# Substitutions in a minibinder for an Arabidopsis Gnk2-homologous domain

The target is the Gnk2-homologous domain of putative cysteine-rich repeat secretory protein 23 from Arabidopsis thaliana.

Target sequence: LPEQFLYFNAKDVSGDAKSFNEKTRTLLYKLKEKASSKENIPNKKNYLYATGEESLGKMKLYAMVQCTQDLSIKNCNVCLNWILGKLPKCCNDKQGGRFLSTSCNFRYELYLF

Starting binder, the first template: MSKKERLKRKLLRQLERAFLKVAKEEGIKKVKSYEEGGIKIEVYTDTSLFEKIEREIWQKIKKV

Co-folded model of the target and the binder:
């Protein structure tokens, strides 16, 4: 199994945790599609990398996904699917989190990072 | 396991050790630690101090 390291902020979101978790998941999966799209060109600055934000009323959710540059678009999609599938167990109700694996990572926070 | 994969793993372990050192030095508490499906999951009271270390090491991993 690839080596992985995950950490996240212990602060819980206030308010509707279901809505927060759904918006976080939706944004991160949207970014996965963007990062692993056929429009990516090797050796470009943003190859296999995507960022985005989502409004949560008065707050904003900021997120990022990325893969190492040696991955194909297909394998980046596979890697990100794998780590994003862990989102409900790692980052449920937390204001921020980051999942680092040897070949891909995601991060989300309620502040621009 | 390929040479690239070994280097990526070495760098990720280096990152983990650096996080643990910073947490101890700064009094940051690890609230929870567990594994699931071979993934170590850790919760910290504050992760902002890890950001620079994480960015520097991930830049190396990214380019392997």
């Amino acid at each position: 199994l690839p080596e992985q390291f995950l950490y996240f902020n212990a602060k819980d979101v206030s308010g509707d945790a279901k809505s927060f978790n759904e918006k976080t998941r939706t944004l991160l999966y949207k970014l996965k599609e963007k990062a692993s799209s056929k429009e990516n060109i090797p050796n470009k600055k943003n190859y296999l990398y995507a960022t985005g934000e989502e409004s949560l009323g008065k707050m904003k959710l900021y997120a990022m996904v990325q893969c190492t540059q040696d991955l194909s678009i297909k394998n980046c999609n596979v890697c990100l699917n794998w780590i994003l599938g862990k989102l409900p167990k790692c980052c449920n109700d937390k204001q921020g989190g980051r999942f680092l694996s040897t070949s891909c990572n995601f991060r989300y926070e309620l502040y621009l990072f | 396991m390929s040479k690239k994969e070994r280097l990526k793993r070495k760098l990720l372990r280096q990152l983990e050790r650096a996080f643990l050192k910073v947490a101890k030095e700064e009094g940051i508490k690890k609230v929870k630690s567990y594994e699931e499906g071979g993934i170590k999951i850790e919760v910290y009271t504050d992760t902002s101090l890890f950001e620079k270390i994480e960015r520097e090491i991930w830049q190396k991993i990214k380019k392997v």

Every structure and binding outcome here comes from prediction rather than measurement.

## Trial 1: E42→Y

Problem: Would I regret ordering E42→Y, binding-wise?

Solution: No, predicted binding improves, and this becomes the template. Position 42 lies on the binder's second strand, whose backbone pairs with target L6 and F8. Tyrosine keeps that pairing and adds packing against target F5, suggesting that a ring suits this aromatic surface.

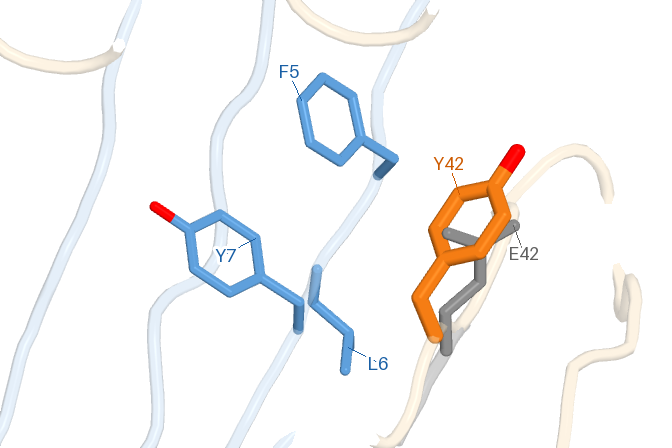
E42→Y beside target F5, L6 and Y7, with the old side chain gray, the new one orange and target residues blue. Only one of the repeated predictions is pictured each time, with dashes for its possible hydrogen bonds; some don't hold up in repeat predictions, and the text doesn't count them.

## Trial 2: Y42→E + K62→Q

Problem: What does Y42→E + K62→Q do to binding?

Solution: It weakens predicted binding. On the binder's second helix, Q62 trades a backbone hydrogen bond with target Q69 for a bond to target C67. Binder E42 still touches target F5, though without a ring. Either substitution could be responsible.

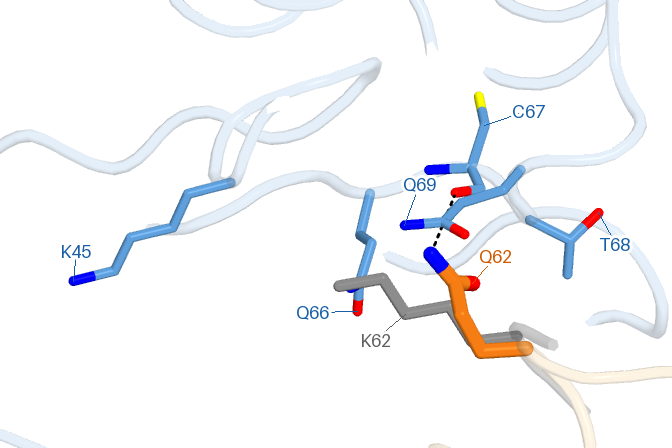
K62→Q near target C67, T68 and Q69.

## Trial 3: E36→D + I39→Y + K62→N

Problem: Is the E36→D + I39→Y + K62→N version a better binder than the template?

Solution: No, it is predicted to be poorer. Binder I39 rests against target Q4, K86 and F99, whereas tyrosine meets target L1, E3 and W82, and the binder shifts. Binder D36 gains salt bridges to target K86 and K89, and binder N62 stays beside target Q69. Tyrosine's bulk may be the trouble, but it is not tested alone.

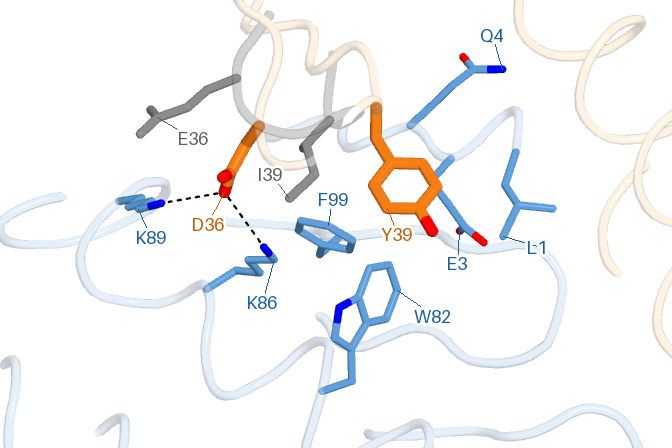
I39→Y + E36→D with target Q4, W82, K86, K89 and F99.

## Trial 4: K8→R

Problem: Can you tell me whether K8→R damages the interface?

Solution: No, binding is expected to hold, and the template stays. On the binder's first helix, arginine gives up hydrogen bonds to target T68 and S103 but keeps the salt bridge to target D70. The preserved charge may make the swap tolerable.

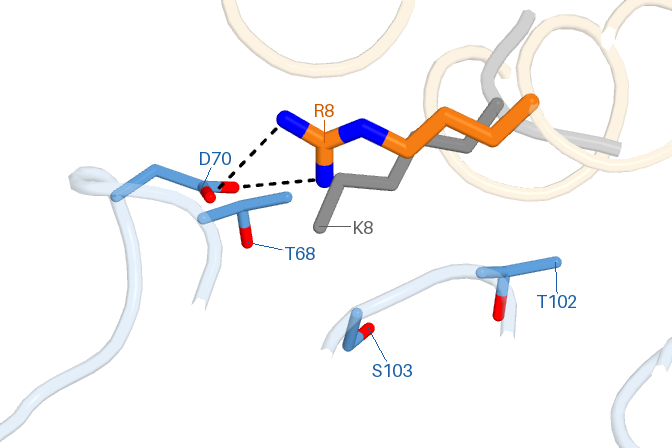
K8→R among target T68, D70, T102 and S103.

## Trial 5: F19→V + E51→Y

Problem: Is F19→V + E51→Y a gain or a loss for binding?

Solution: Seemingly neither; the prediction is a wash. The smaller binder V19 reaches target Y7 but no longer F5, and binder Y51 forfeits salt bridges to target R98 and R107. Those contacts appear dispensable, or are offset elsewhere.

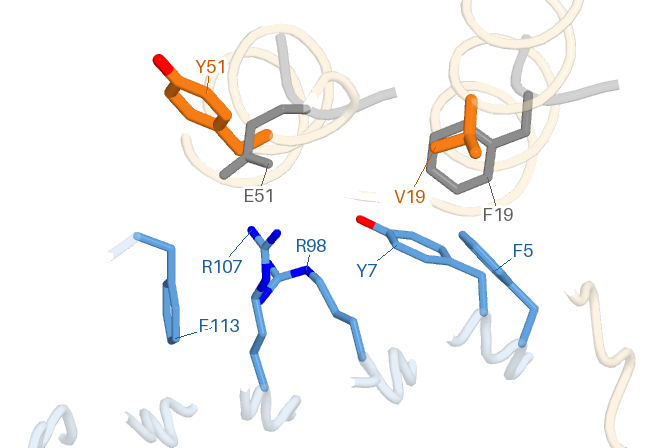
F19→V + E51→Y with target F5, Y7, R98 and R107.

## Trial 6: E16→A + I41→V + Y42→E

Problem: Is E16→A + I41→V + Y42→E an order I'd regret?

Solution: Probably; predicted binding gets worse. Binder A16 lies against target F5 and binder V41 still meets target L6, but position 42 exchanges its packing on target F5 for Y7. The missing ring is a plausible cause, given trial 1.

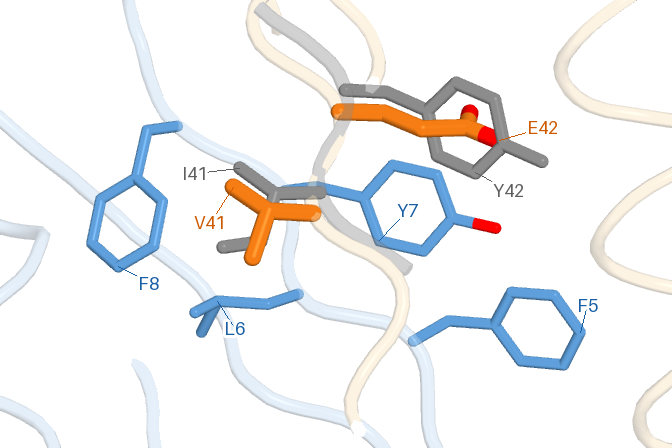
I41→V + Y42→E along target F5, L6, Y7 and F8.

## Trial 7: K40→F

Problem: What does K40→F do to binding?

Solution: It weakens modelled binding. Phenylalanine keeps the strand's backbone bond to target L6 and adds contact with target P2. Meanwhile binder R9 loses its hydrogen bond to target L1, and binder L12 leaves target E3. The ring may disturb how the target's N-terminus meets the binder's first helix.

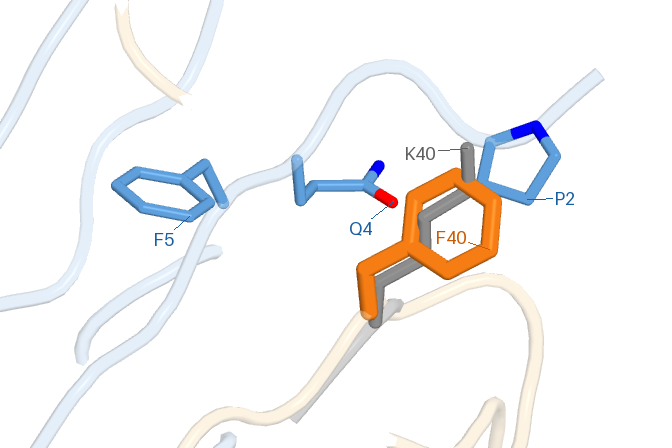
K40→F near target P2, Q4 and F5.

## Trial 8: Y42→E + E54→A

Problem: Could you check whether Y42→E + E54→A binds better than the template?

Solution: They are predicted to be on par. Binder position 42 loses its packing on target F5, while alanine at 54, on the second helix, drops a hydrogen bond to target Y7 and a salt bridge to target R98. The contacts do not explain why these losses are tolerated.

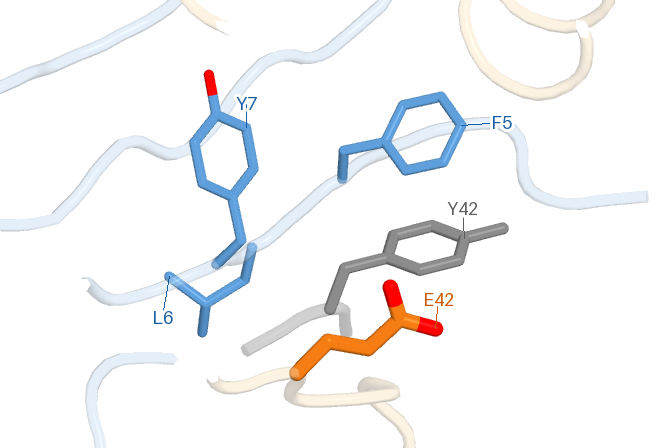
Y42→E beside target F5, L6 and Y7.

## Trial 9: Y44→F

Problem: Does Y44→F harm the interface?

Solution: No, computed binding holds. Phenylalanine keeps the strand's backbone bonds to target F8 and A10 and leans on target Y7, so the hydroxyl seems unnecessary. The template remains that of trial 1.

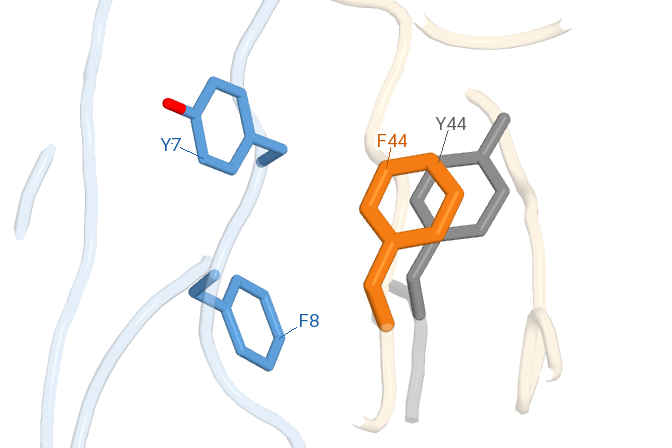
Y44→F beside target Y7 and F8.

## Trial 10: K4→H + F19→L

Problem: In your view, is K4→H + F19→L a gain or a loss?

Solution: A predicted gain, and both substitutions join the template. Binder K4 only grazes target D70, whereas histidine packs and hydrogen-bonds there. Farther along the first helix, leucine preserves hydrophobic contact with target F5 and Y7. The new bond may help, but the two effects cannot be separated.

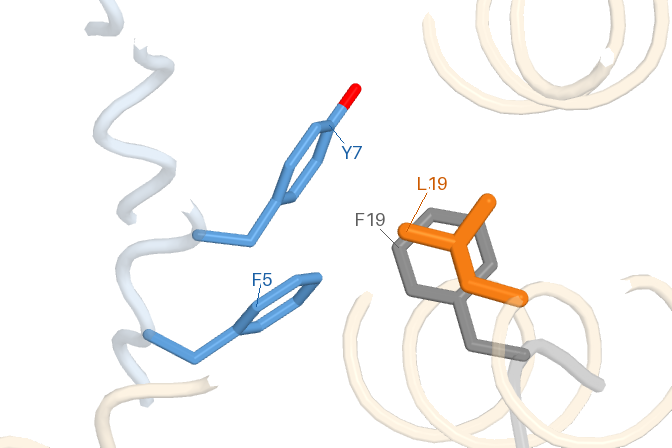
F19→L beside target F5 and Y7.

## Trial 11: I61→L

Problem: Would I regret ordering I61→L?

Solution: Not really; predicted binding is unchanged, and so is the template. On the binder's second helix, isoleucine brushes target T68 and T102, while leucine settles against T102. These similar side chains seem interchangeable here.

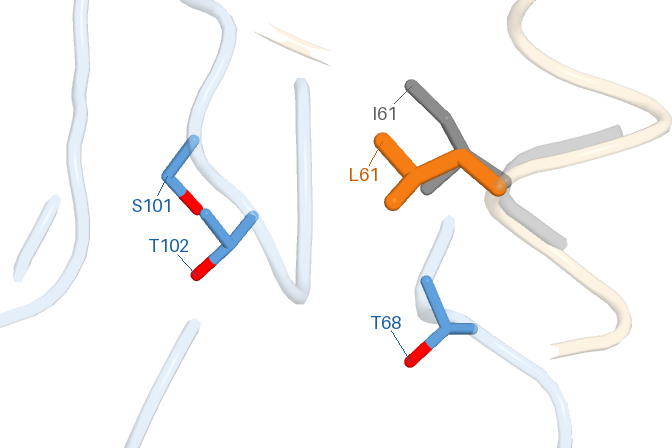
I61→L near target T68, S101 and T102.

## Trial 12: E5→L + I41→V + K62→Q

Problem: What does E5→L + I41→V + K62→Q do to binding?

Solution: It strengthens predicted binding, and all three enter the template. Binder L5 replaces a hydrogen bond to target T102 with packing, which may suit threonine's methyl group. Binder V41 still meets target L6 and F8, and position 62 moves from target Q69 to T68. In the binder's loop, T47 gains contacts with target N9, R107 and E109. I41→V and K62→Q each appeared in a poorer variant alongside Y42→E, so a combination's result need not apply to its parts.

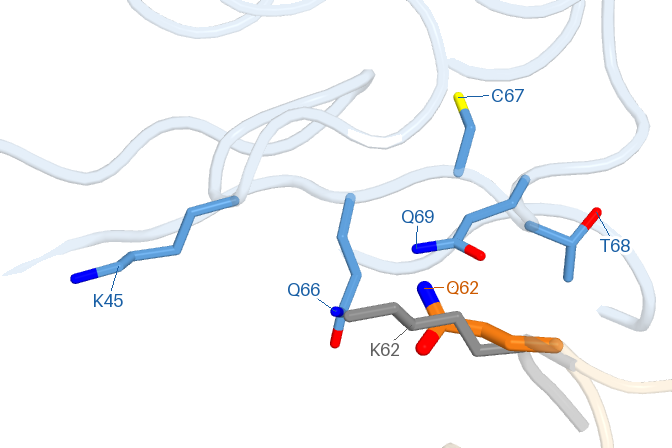
K62→Q near target Q66, T68 and Q69.

## Trial 13: Y44→F + T47→R

Problem: Is the Y44→F + T47→R version a better binder than the template?

Solution: No, it is predicted to be far poorer. Binder R47 forms a salt bridge with target E109 but brings positive charge close to target R107. The binder shifts, and its position 44 loses the backbone bonds to target F8 and A10. Since Y44→F alone was tolerated on an earlier template, arginine's size and charge are the likelier cause.

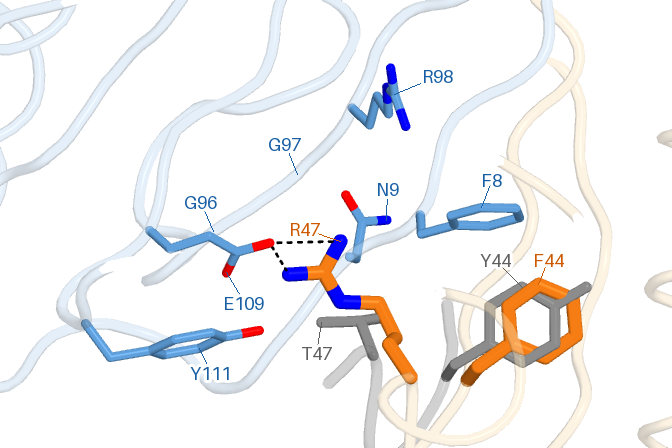
Y44→F + T47→R with target F8, N9, R98 and E109.

## Trial 14: H4→K + L19→P

Problem: Would you say H4→K + L19→P damages the interface?

Solution: Yes, binding is expected to suffer. Binder K4 lacks histidine's hydrogen bond to target D70, and binder P19 loses target F5 and only skims Y7. Proline also has no backbone NH and may strain the first helix. Both substitutions could contribute.

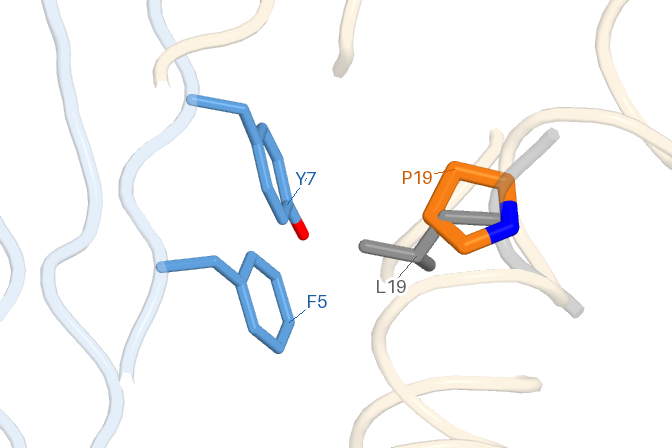
L19→P beside target F5 and Y7.

## Trial 15: H4→K + Y42→E + Q62→A

Problem: Is H4→K + Y42→E + Q62→A a gain or a loss?

Solution: A large predicted loss. Binder position 4 loses its hydrogen bond to target D70, position 42 its packing on target Y7, and position 62 its packing on target T68, though it regains a backbone bond to target Q69. Modest losses at separate sites may add up.

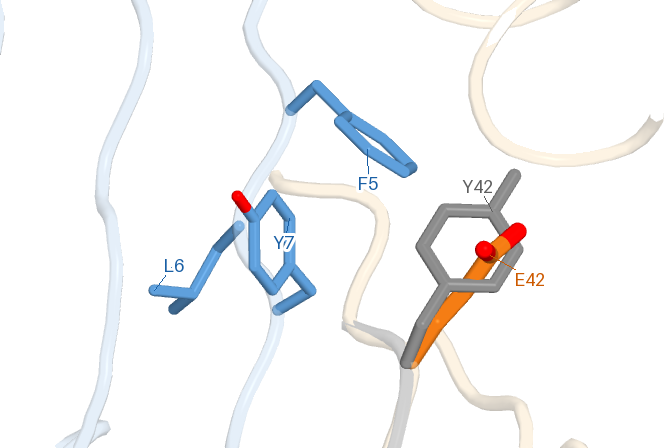
Y42→E near target F5, L6 and Y7.

## Trial 16: L12→Y

Problem: Is L12→Y something I'd regret ordering?

Solution: Probably; predicted binding gets far worse. On the binder's first helix, L12 nestles among target E3, F5, L100, S101 and T102. Tyrosine keeps these neighbours and adds hydrogen bonds to the target backbone, so its own contacts do not explain the drop. Its bulk may crowd the site, as binder R9 loses packing on target E3 and binder I39 on target F5.

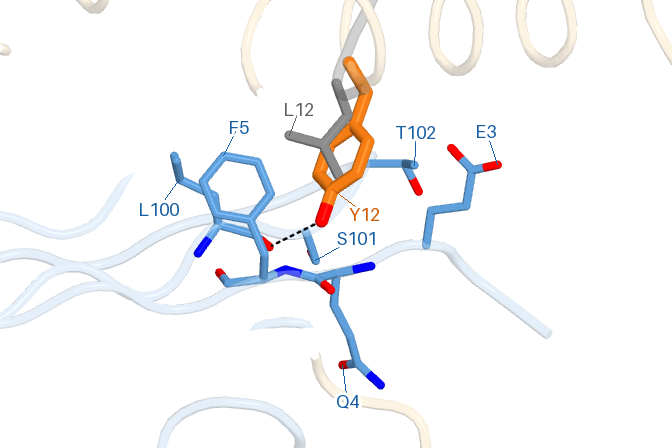
L12→Y among target E3, Q4, F5, L100, S101 and T102.

## Trial 17: E16→A + Y42→E + E54→A

Problem: What does E16→A + Y42→E + E54→A do to binding?

Solution: Nothing notable; predicted binding holds steady. Binder A16 removes a negative charge near target E3, binder E42 loses target Y7, and binder A54 gives up salt bridges to target R98 and R107. As in trial 8, Y42→E is tolerated alongside E54→A. Perhaps removing one acid near target Y7 makes another acceptable.

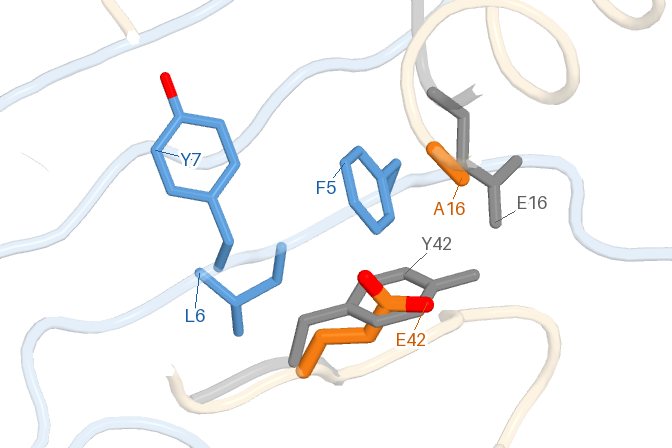
E16→A + Y42→E with target F5, L6 and Y7.

## The resulting design

The best design comes from trial 12 and carries K4→H + E5→L + F19→L + I41→V + E42→Y + K62→Q. It is predicted to bind far better than the start, with a confidently modelled interface.

Final sequence: MSKHLRLKRKLLRQLERALLKVAKEEGIKKVKSYEEGGIKVYVYTDTSLFEKIEREIWQKIQKV

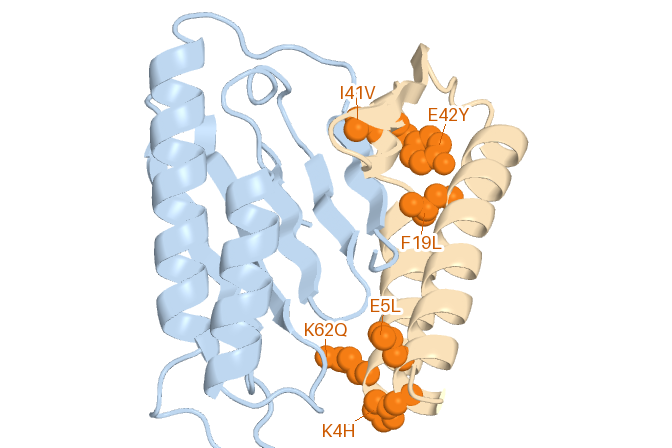
The final complex, with the target pale blue, the binder pale orange and side chains that differ from the start as orange spheres.

## What this target wants

The predictions favor a binder strand whose positions 40, 42 and 44 pair with the backbone of target L6, F8 and A10. They prefer tyrosine at 42, over target F5 and Y7, and accept tyrosine or phenylalanine at 44.

On the binder's first helix, they favor leucine at 12 and a hydrophobic side chain at 19, with lysine or arginine at 8 facing target D70. Binder H4, L5, L19, V41 and Q62 are supported only in combinations. Binder W58 lies across target Q66, L100 and N105 but is never varied, while the salt bridges from binder E51 and E54 appear negotiable.

The predictions disfavor tyrosine at binder position 12 and phenylalanine at 40, despite their added contacts. With less certainty, since other substitutions came along, they also disfavor tyrosine at 39, proline at 19, arginine in place of the small polar T47, and glutamate at 42 while E54 remains.